# Tuning a minibinder against a DUF961 protein

The target is a DUF961 domain-containing protein from Eubacteriales.

Target sequence: MSKLVGFRRFTSKKNGKDYCVAEVVTPFNQRELNAGAVGSKTEQVFMPENQYDLLKTSDIGKELQFDYELSGGRAYLVNVTVK

Starting binder: GRVINASDARILSFRTDEGHRVFLDRRTFELYIAYGPGLGPLPPDRASVRRLLRDVVEDAGLVNANLELEIDGHRVRATVDGDRTIDLDIRPPQ

In silico complex, binder last:
Amino acid sequence: MSKLVGFRRFTSKKNGKDYCVAEVVTPFNQRELNAGAVGSKTEQVFMPENQYDLLKTSDIGKELQFDYELSGGRAYLVNVTVK
Amino acid sequence: GRVINASDARILSFRTDEGHRVFLDRRTFELYIAYGPGLGPLPPDRASVRRLLRDVVEDAGLVNANLELEIDGHRVRATVDGDRTIDLDIRPPQ
């Protein structure tokens, strides 16, 4: 369960490509809490190219759903849904 | 390929110490690794693979299981015994 706390567009200096990254927070699971974790963990999620315009300011605080395509031992993020 | 919701109860999802997201299919014991911008490939050497799989085994609570994954073209098979000791077979790309 990931909560949107920010997002930004930028152009990578390495390859000149545009990206959109979502900043999300996710609760620690019980094992992590038992090991001393406090608060929530953070994650950067790079948005699918066809969804760079999906996130709006009004979406801050909403939960995101992530759909991955599994192929050849790899997972590719293919869709993000704002709940 | 098959599309999954990262919150699906059949799929266990967690992150490695290196920051890669890993999915474990609870039915088949197959692992899938999500790479992203800014993350290097996982190295296929024995120590790195053991470290990855230790995190998986501990987080999923696996015992007496066989795991399968591919890392940088290397086929990895792992046997996890009742004490969570991991025996690795890593085969280079053909």
């Amino acid at each position: 369960m990931s909560k949107l706390v920010g997002f930004r567009r930028f152009t990578s200096k390495k390859n000149g490509k545009d990206y959109c990254v979502a900043e999300v927070v996710t609760p620690f699971n019980q094992r992590e809490l038992n090991a001393g974790a406090v608060g929530s963990k953070t994650e950067q999620v790079f948005m699918p190219e066809n969804q760079y315009d999906l996130l709006k300011t009004s979406d801050i605080g909403k939960e995101l759903q992530f759909d991955y395509e599994l192929s050849g031992g790899r997972a590719y993020l293919v869709n993000v849904t704002v709940k | 390929g098959r599309v999954i919701n990262a919150s699906d109860a059949r799929i266990l999802s967690f992150r490695t110490d290196e920051g890669h997201r890993v999915f474990l299919d609870r039915r088949t014991f197959e692992l899938y690794i999500a790479y992203g911008p800014g993350l290097g490939p996982l190295p296929p050497d024995r120590a790195s693979v053991r470290r990855l799989l230790r995190d998986v085994v501990e987080d999923a609570g696996l015992v007496n299981a066989n795991l399968e994954l591919e890392i940088d073209g290397h086929r990895v098979r792992a046997t996890v015994d009742g004490d969570r000791t991991i025996d690795l077979d890593i085969r280079p790309p053909q």

Every structure and binding effect described here is computed rather than measured.

## The binder's sheet and its N-terminal strand

According to the prediction, the first step, R15V/F23W, makes the binder far worse at holding the target than the reference (the best design so far, here the starting one). The binder's R15 forms a salt bridge with target E43, while its F23 rests on target Y68 and A75. The variant has no reliable bound structure. Valine cannot pair with a charge and tryptophan may be too bulky, so either could be responsible.

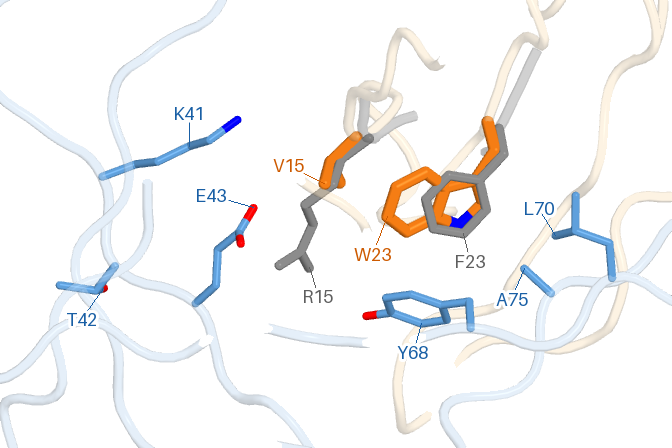
R15V/F23W, with old side chains in gray, new ones in orange, and target residues, including E43, Y68 and A75, in blue. Throughout, dashed lines are the polar contacts of just the one model drawn; only those that persist from model to model count as bonds in the text.

In the model, R2M/E58G/E70Q renders the binder less sticky toward the target. The contacts don't explain why: binder positions 2 and 58 keep their backbone hydrogen bonds to target L70 and R31, and binder position 70 still grazes target G72 and G73. One possibility is that glycine loosens the binder's helix.

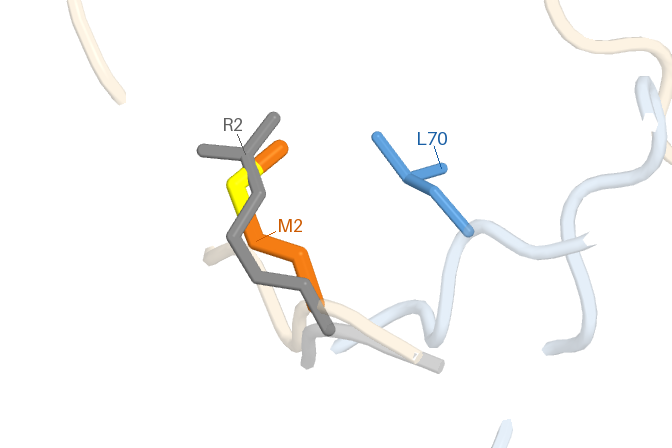
R2M beside target L70.

If the binder takes on N5S/R84D, its predicted engagement with the target is impaired. N5, in the binder's first strand, lies against target Q65, whereas the shorter serine only brushes that area. Binder position 84 makes no lasting contact before or after, and the two effects cannot be separated.

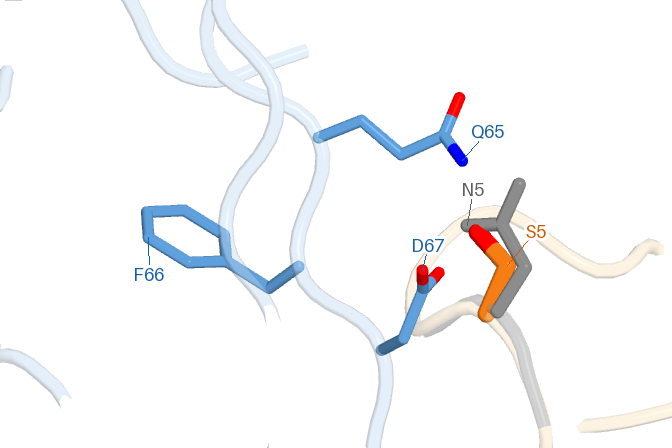
N5S beside target Q65, F66 and D67.

L31V/Y32A/D59P is predicted to make the binder much worse at holding the target. In the reference, binder Y32 covers target L70, G73 and R74, binder L31 skims G73, and binder D59 pairs with target R31. No dependable complex emerges for the variant. Removing the aromatic ring and putting proline in a helix are both plausible causes.

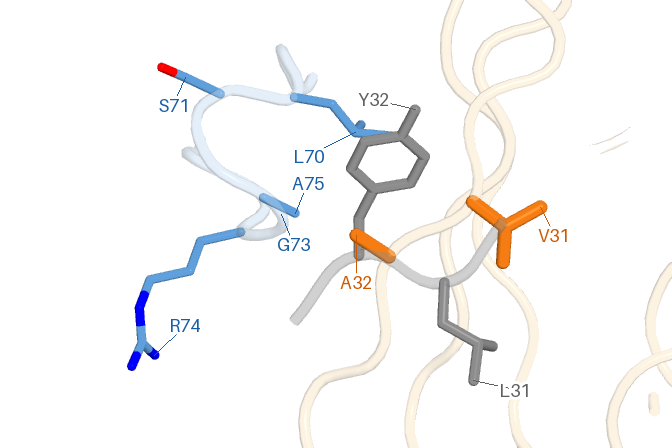
L31V/Y32A with target L70, S71, G73, R74 and A75.

As modelled, R2I/R21Y leaves the binder far less sticky. The binder's R2 holds target L70 through the backbone, which isoleucine could also do in principle, but its R21 makes a salt bridge to target E43 that tyrosine cannot replace. That points toward R21Y, although the variant cannot be placed on the target with any certainty.

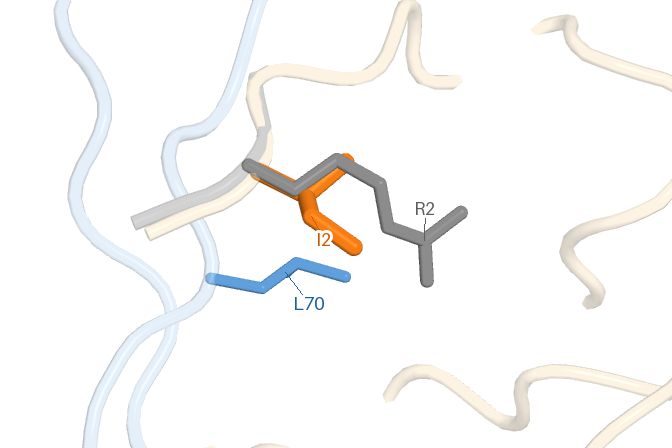
R2I beside target L70.

## Around target L70 and R74

With I11F/D59N, the binder's engagement is expected to be enhanced. Binder I11 has no stable contact, but the larger phenylalanine reaches target L70. Binder N59 gives up the aspartate's salt bridge and only grazes target N29 and R31. Elsewhere, binder N5 gains a hydrogen bond to target Q65, and binder A34 leaves target Y68. The added hydrophobic contact may outweigh the lost charge pair, though neither mutation is tested alone. Both enter the new reference.

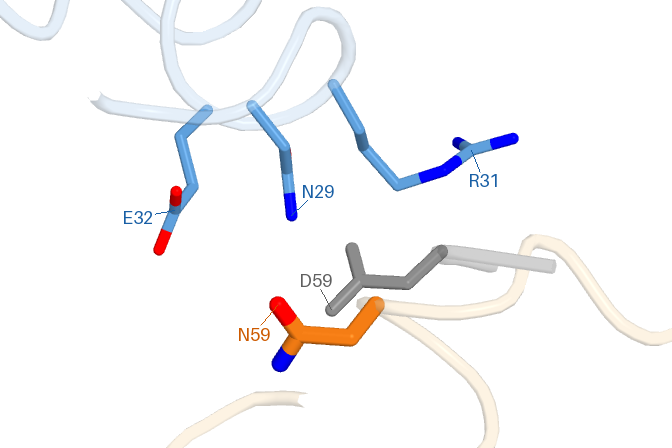
D59N with target N29, R31 and E32.

According to the prediction, I4N/Y32F makes the binder worse at holding the target. Binder I4 pairs its backbone with target Y68 and nestles against Y68 and L70, while the polar asparagine sits by target Q65 instead. The strand slips, so that binder G1 and V3 now make the backbone bonds to target L70 and Y68. Since binder F32 keeps the tyrosine's packing partners, the slip is the likelier culprit.

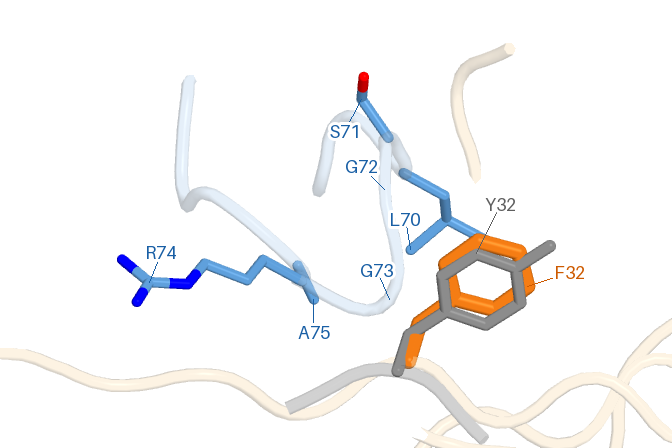
Y32F with the target stretch from L70 to A75.

In the model, L31N/Y32L renders the binder much less sticky. No trustworthy bound arrangement is found. Leucine probably cannot cover target L70, G73 and R74 as a flat ring does, echoing the alanine variant. Both steps also replace binder L31, however, which hardly meets the target but could support the fold.

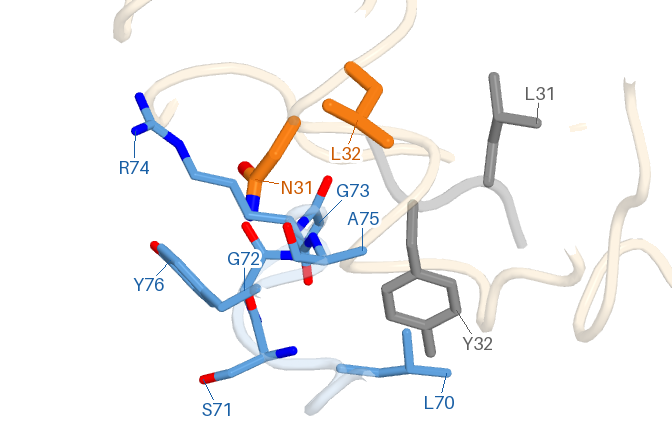
L31N/Y32L, laid onto the reference's pose, with target L70 through Y76.

If the binder takes on Y35D/R84Q, its computed engagement is roughly preserved. Binder Y35 leans on target R74, and aspartate swaps that packing for a salt bridge. R84Q removes a positive charge near target R31. Meanwhile, binder I33 gains a backbone hydrogen bond to target R74, and binder G1 loses its own to target E69. These trades may simply cancel, and the reference stays unchanged.

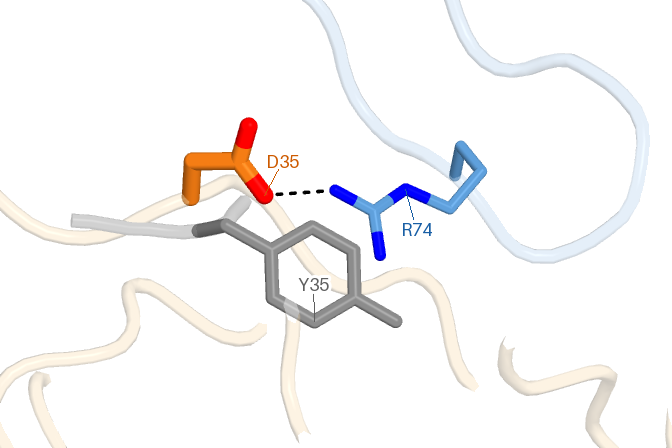
Y35D beside target R74.

## Target R31, E43 and the surface around Y68

D55E is predicted to make the binder better at holding the target. D55, on the binder's helix, has no consistent partner, whereas glutamate lies along target R31 and forms a salt bridge with it. The charge is the same, so the extra methylene probably supplies the reach. Binder E58 also settles against target R31, and binder F14 and N59 against target N29. This lone mutation earns the credit and joins the reference.

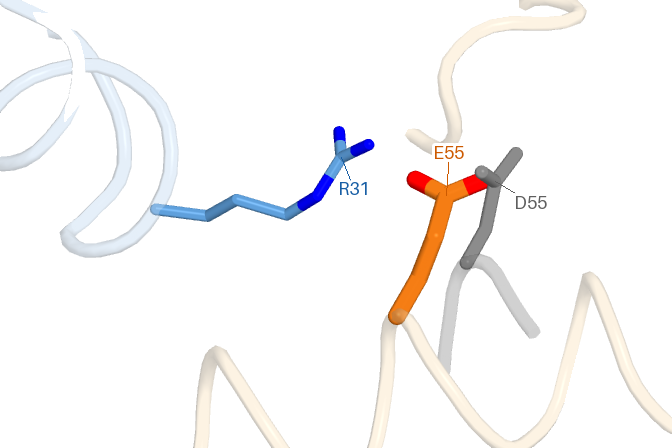
D55E beside target R31.

As computed, F23Y/E70S renders the binder far less sticky. Binder Y23 still rests on target Y68 and A75, and serine loses only a glancing touch with target G72 and G73. Around them, the binder gains contacts with target R74 through Y76 but loses packing on target N29, R31 and E43. The local contacts offer no clear explanation, though a hydroxyl could be costly to bury at position 23.

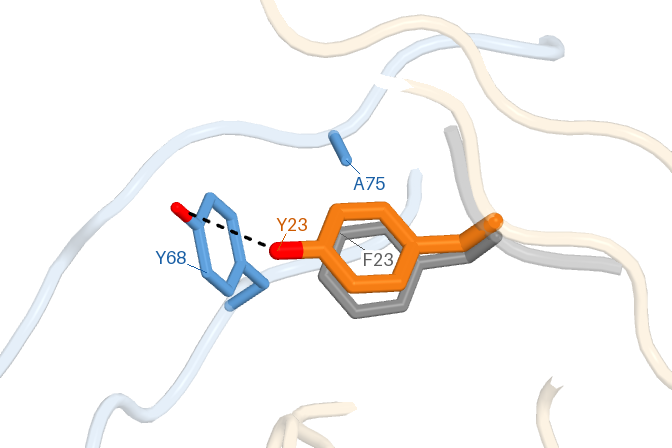
F23Y with target Y68 and A75.

With R21S/P37L, engagement is expected to be severely impaired. Leucine keeps the proline's contacts with target Y19 and F46, but serine drops the salt bridge to target E43. Farther off, binder D17 loses its salt bridge to target R31, and binder E55 no longer lies along it. As with R21Y, the missing arginine is the leading suspect.

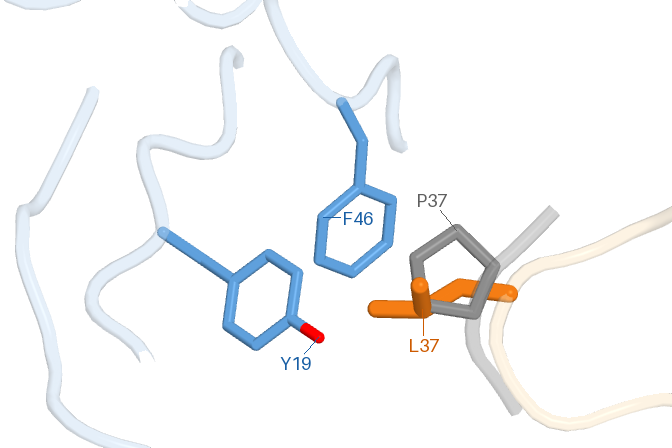
P37L with target Y19 and F46.

According to the prediction, I4M/E58Y makes the binder worse at holding the target. Methionine retains the backbone bond to target Y68 and the packing against Y68 and L70. Tyrosine, however, gives up binder E58's salt bridge and scarcely reaches target R31, which also loses contacts with binder D17 and E55. The damage therefore seems to lie around that target arginine.

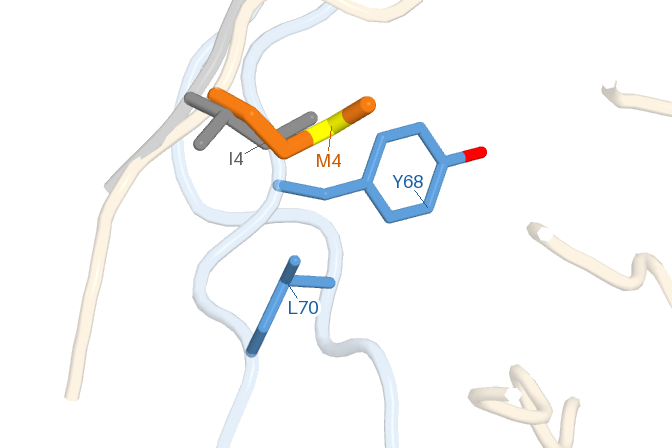
I4M with target Y68 and L70.

In the model, R15V/R21I leaves the binder much less sticky. Both binder arginines pair with target E43, whereas valine only brushes it and isoleucine just grazes target Y68. Packing on target N29 and R31 also thins. Leaving E43 without its positive partners is the natural explanation, and it fits every earlier step that removes either arginine.

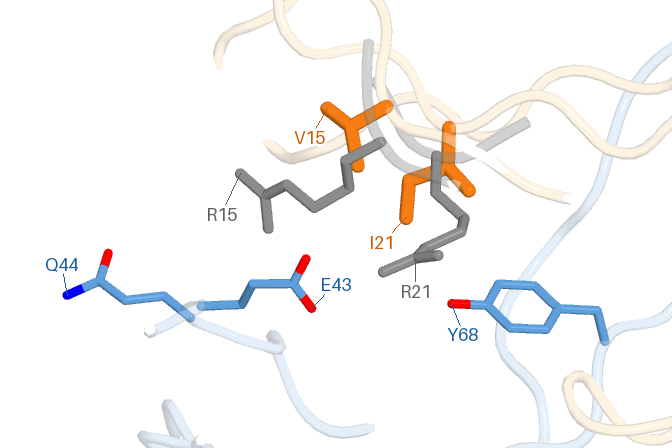
R15V/R21I with target E43, Q44 and Y68.

## Backbone pairing along the target's strands

If the binder takes on N5S/E30R/G36E, its predicted engagement is enhanced. The new side chains do little directly: serine loosens the contact with target Q65, arginine goes from no steady contact to skimming target G73, and binder position 36 still has no partner. Nearby, though, binder I33 and A34 gain backbone hydrogen bonds to target R74, and binder Y35 trades packing on R74 for backbone pairing with target A75. The benefit may come from reshaping this stretch. N5S also appears in a losing step, so it may be a passenger, but all three mutations are carried forward.

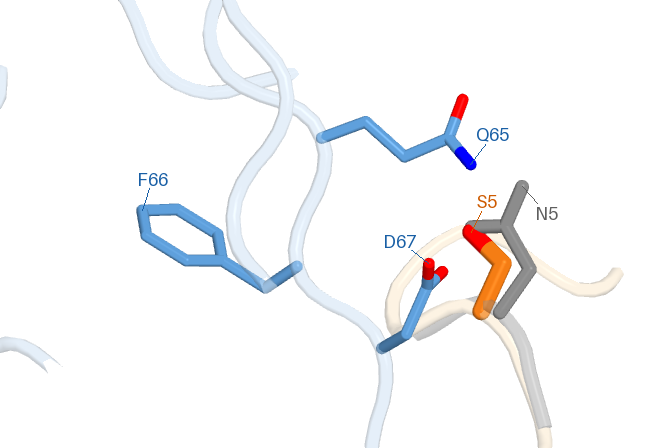
N5S with target Q65, F66 and D67.

I4P/S5A/E55Q is predicted to make the binder far worse at holding the target. Proline has no backbone NH to donate, and binder position 4 loses both its bond to target Y68 and its packing on target L70. The strand slips again, pairing binder V3 with target Y68 and binder A5 with target F66. Binder Q55 still touches target R31 but cannot form the salt bridge. Both disruptions probably contribute.

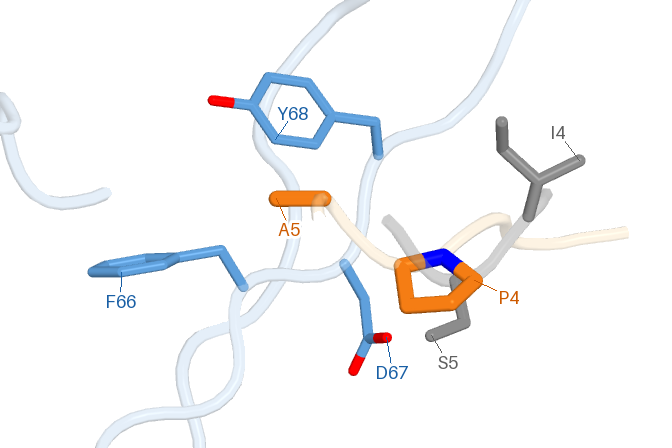
I4P/S5A with target F66, D67 and Y68, the old binder laid onto the new pose.

## The whole interface

The best design carries N5S/I11F/E30R/G36E/D55E/D59N. It is predicted to bind far better than the start, with a confidently modelled interface.

Final binder: GRVISASDARFLSFRTDEGHRVFLDRRTFRLYIAYEPGLGPLPPDRASVRRLLREVVENAGLVNANLELEIDGHRVRATVDGDRTIDLDIRPPQ

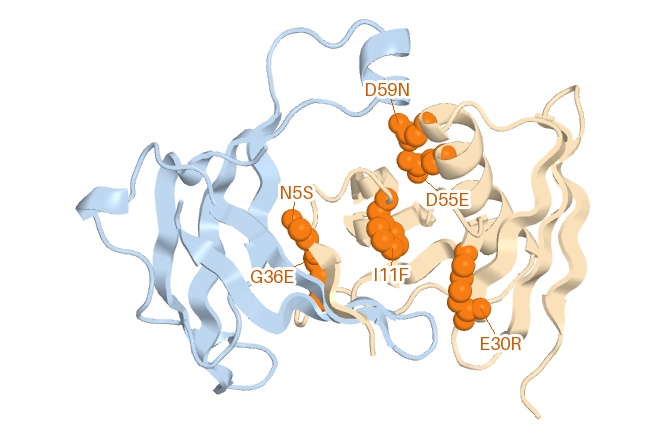
The final complex, with the target in pale blue, the binder in pale orange and side chains that differ from the start as orange spheres.

The predictions favor a binder that pairs its backbone with the target's strands: binder positions 2, 4 and 6 with target L70, Y68 and F66, and binder positions 33 and 35 with the target's G73 to A75 stretch. Hydrophobic side chains cover the surface between. On the binder, that means a nonpolar residue such as isoleucine at 4, phenylalanine at 11 and 23, and an aromatic ring at 32.

They also favor complementary charges, with binder arginines at 15 and 21 facing target E43, and glutamates at 55 and 58, supported by D17, around target R31. Binder position 35 appears to accept tyrosine or aspartate, and position 59 need not be charged.

The changes to avoid are removing either of those arginines, putting proline or asparagine at 4, enlarging the ring at 23, dropping the ring at 32, and placing glycine or proline in the helix. Only D55E is tested alone, so the other preferences are inferred from mutations made together.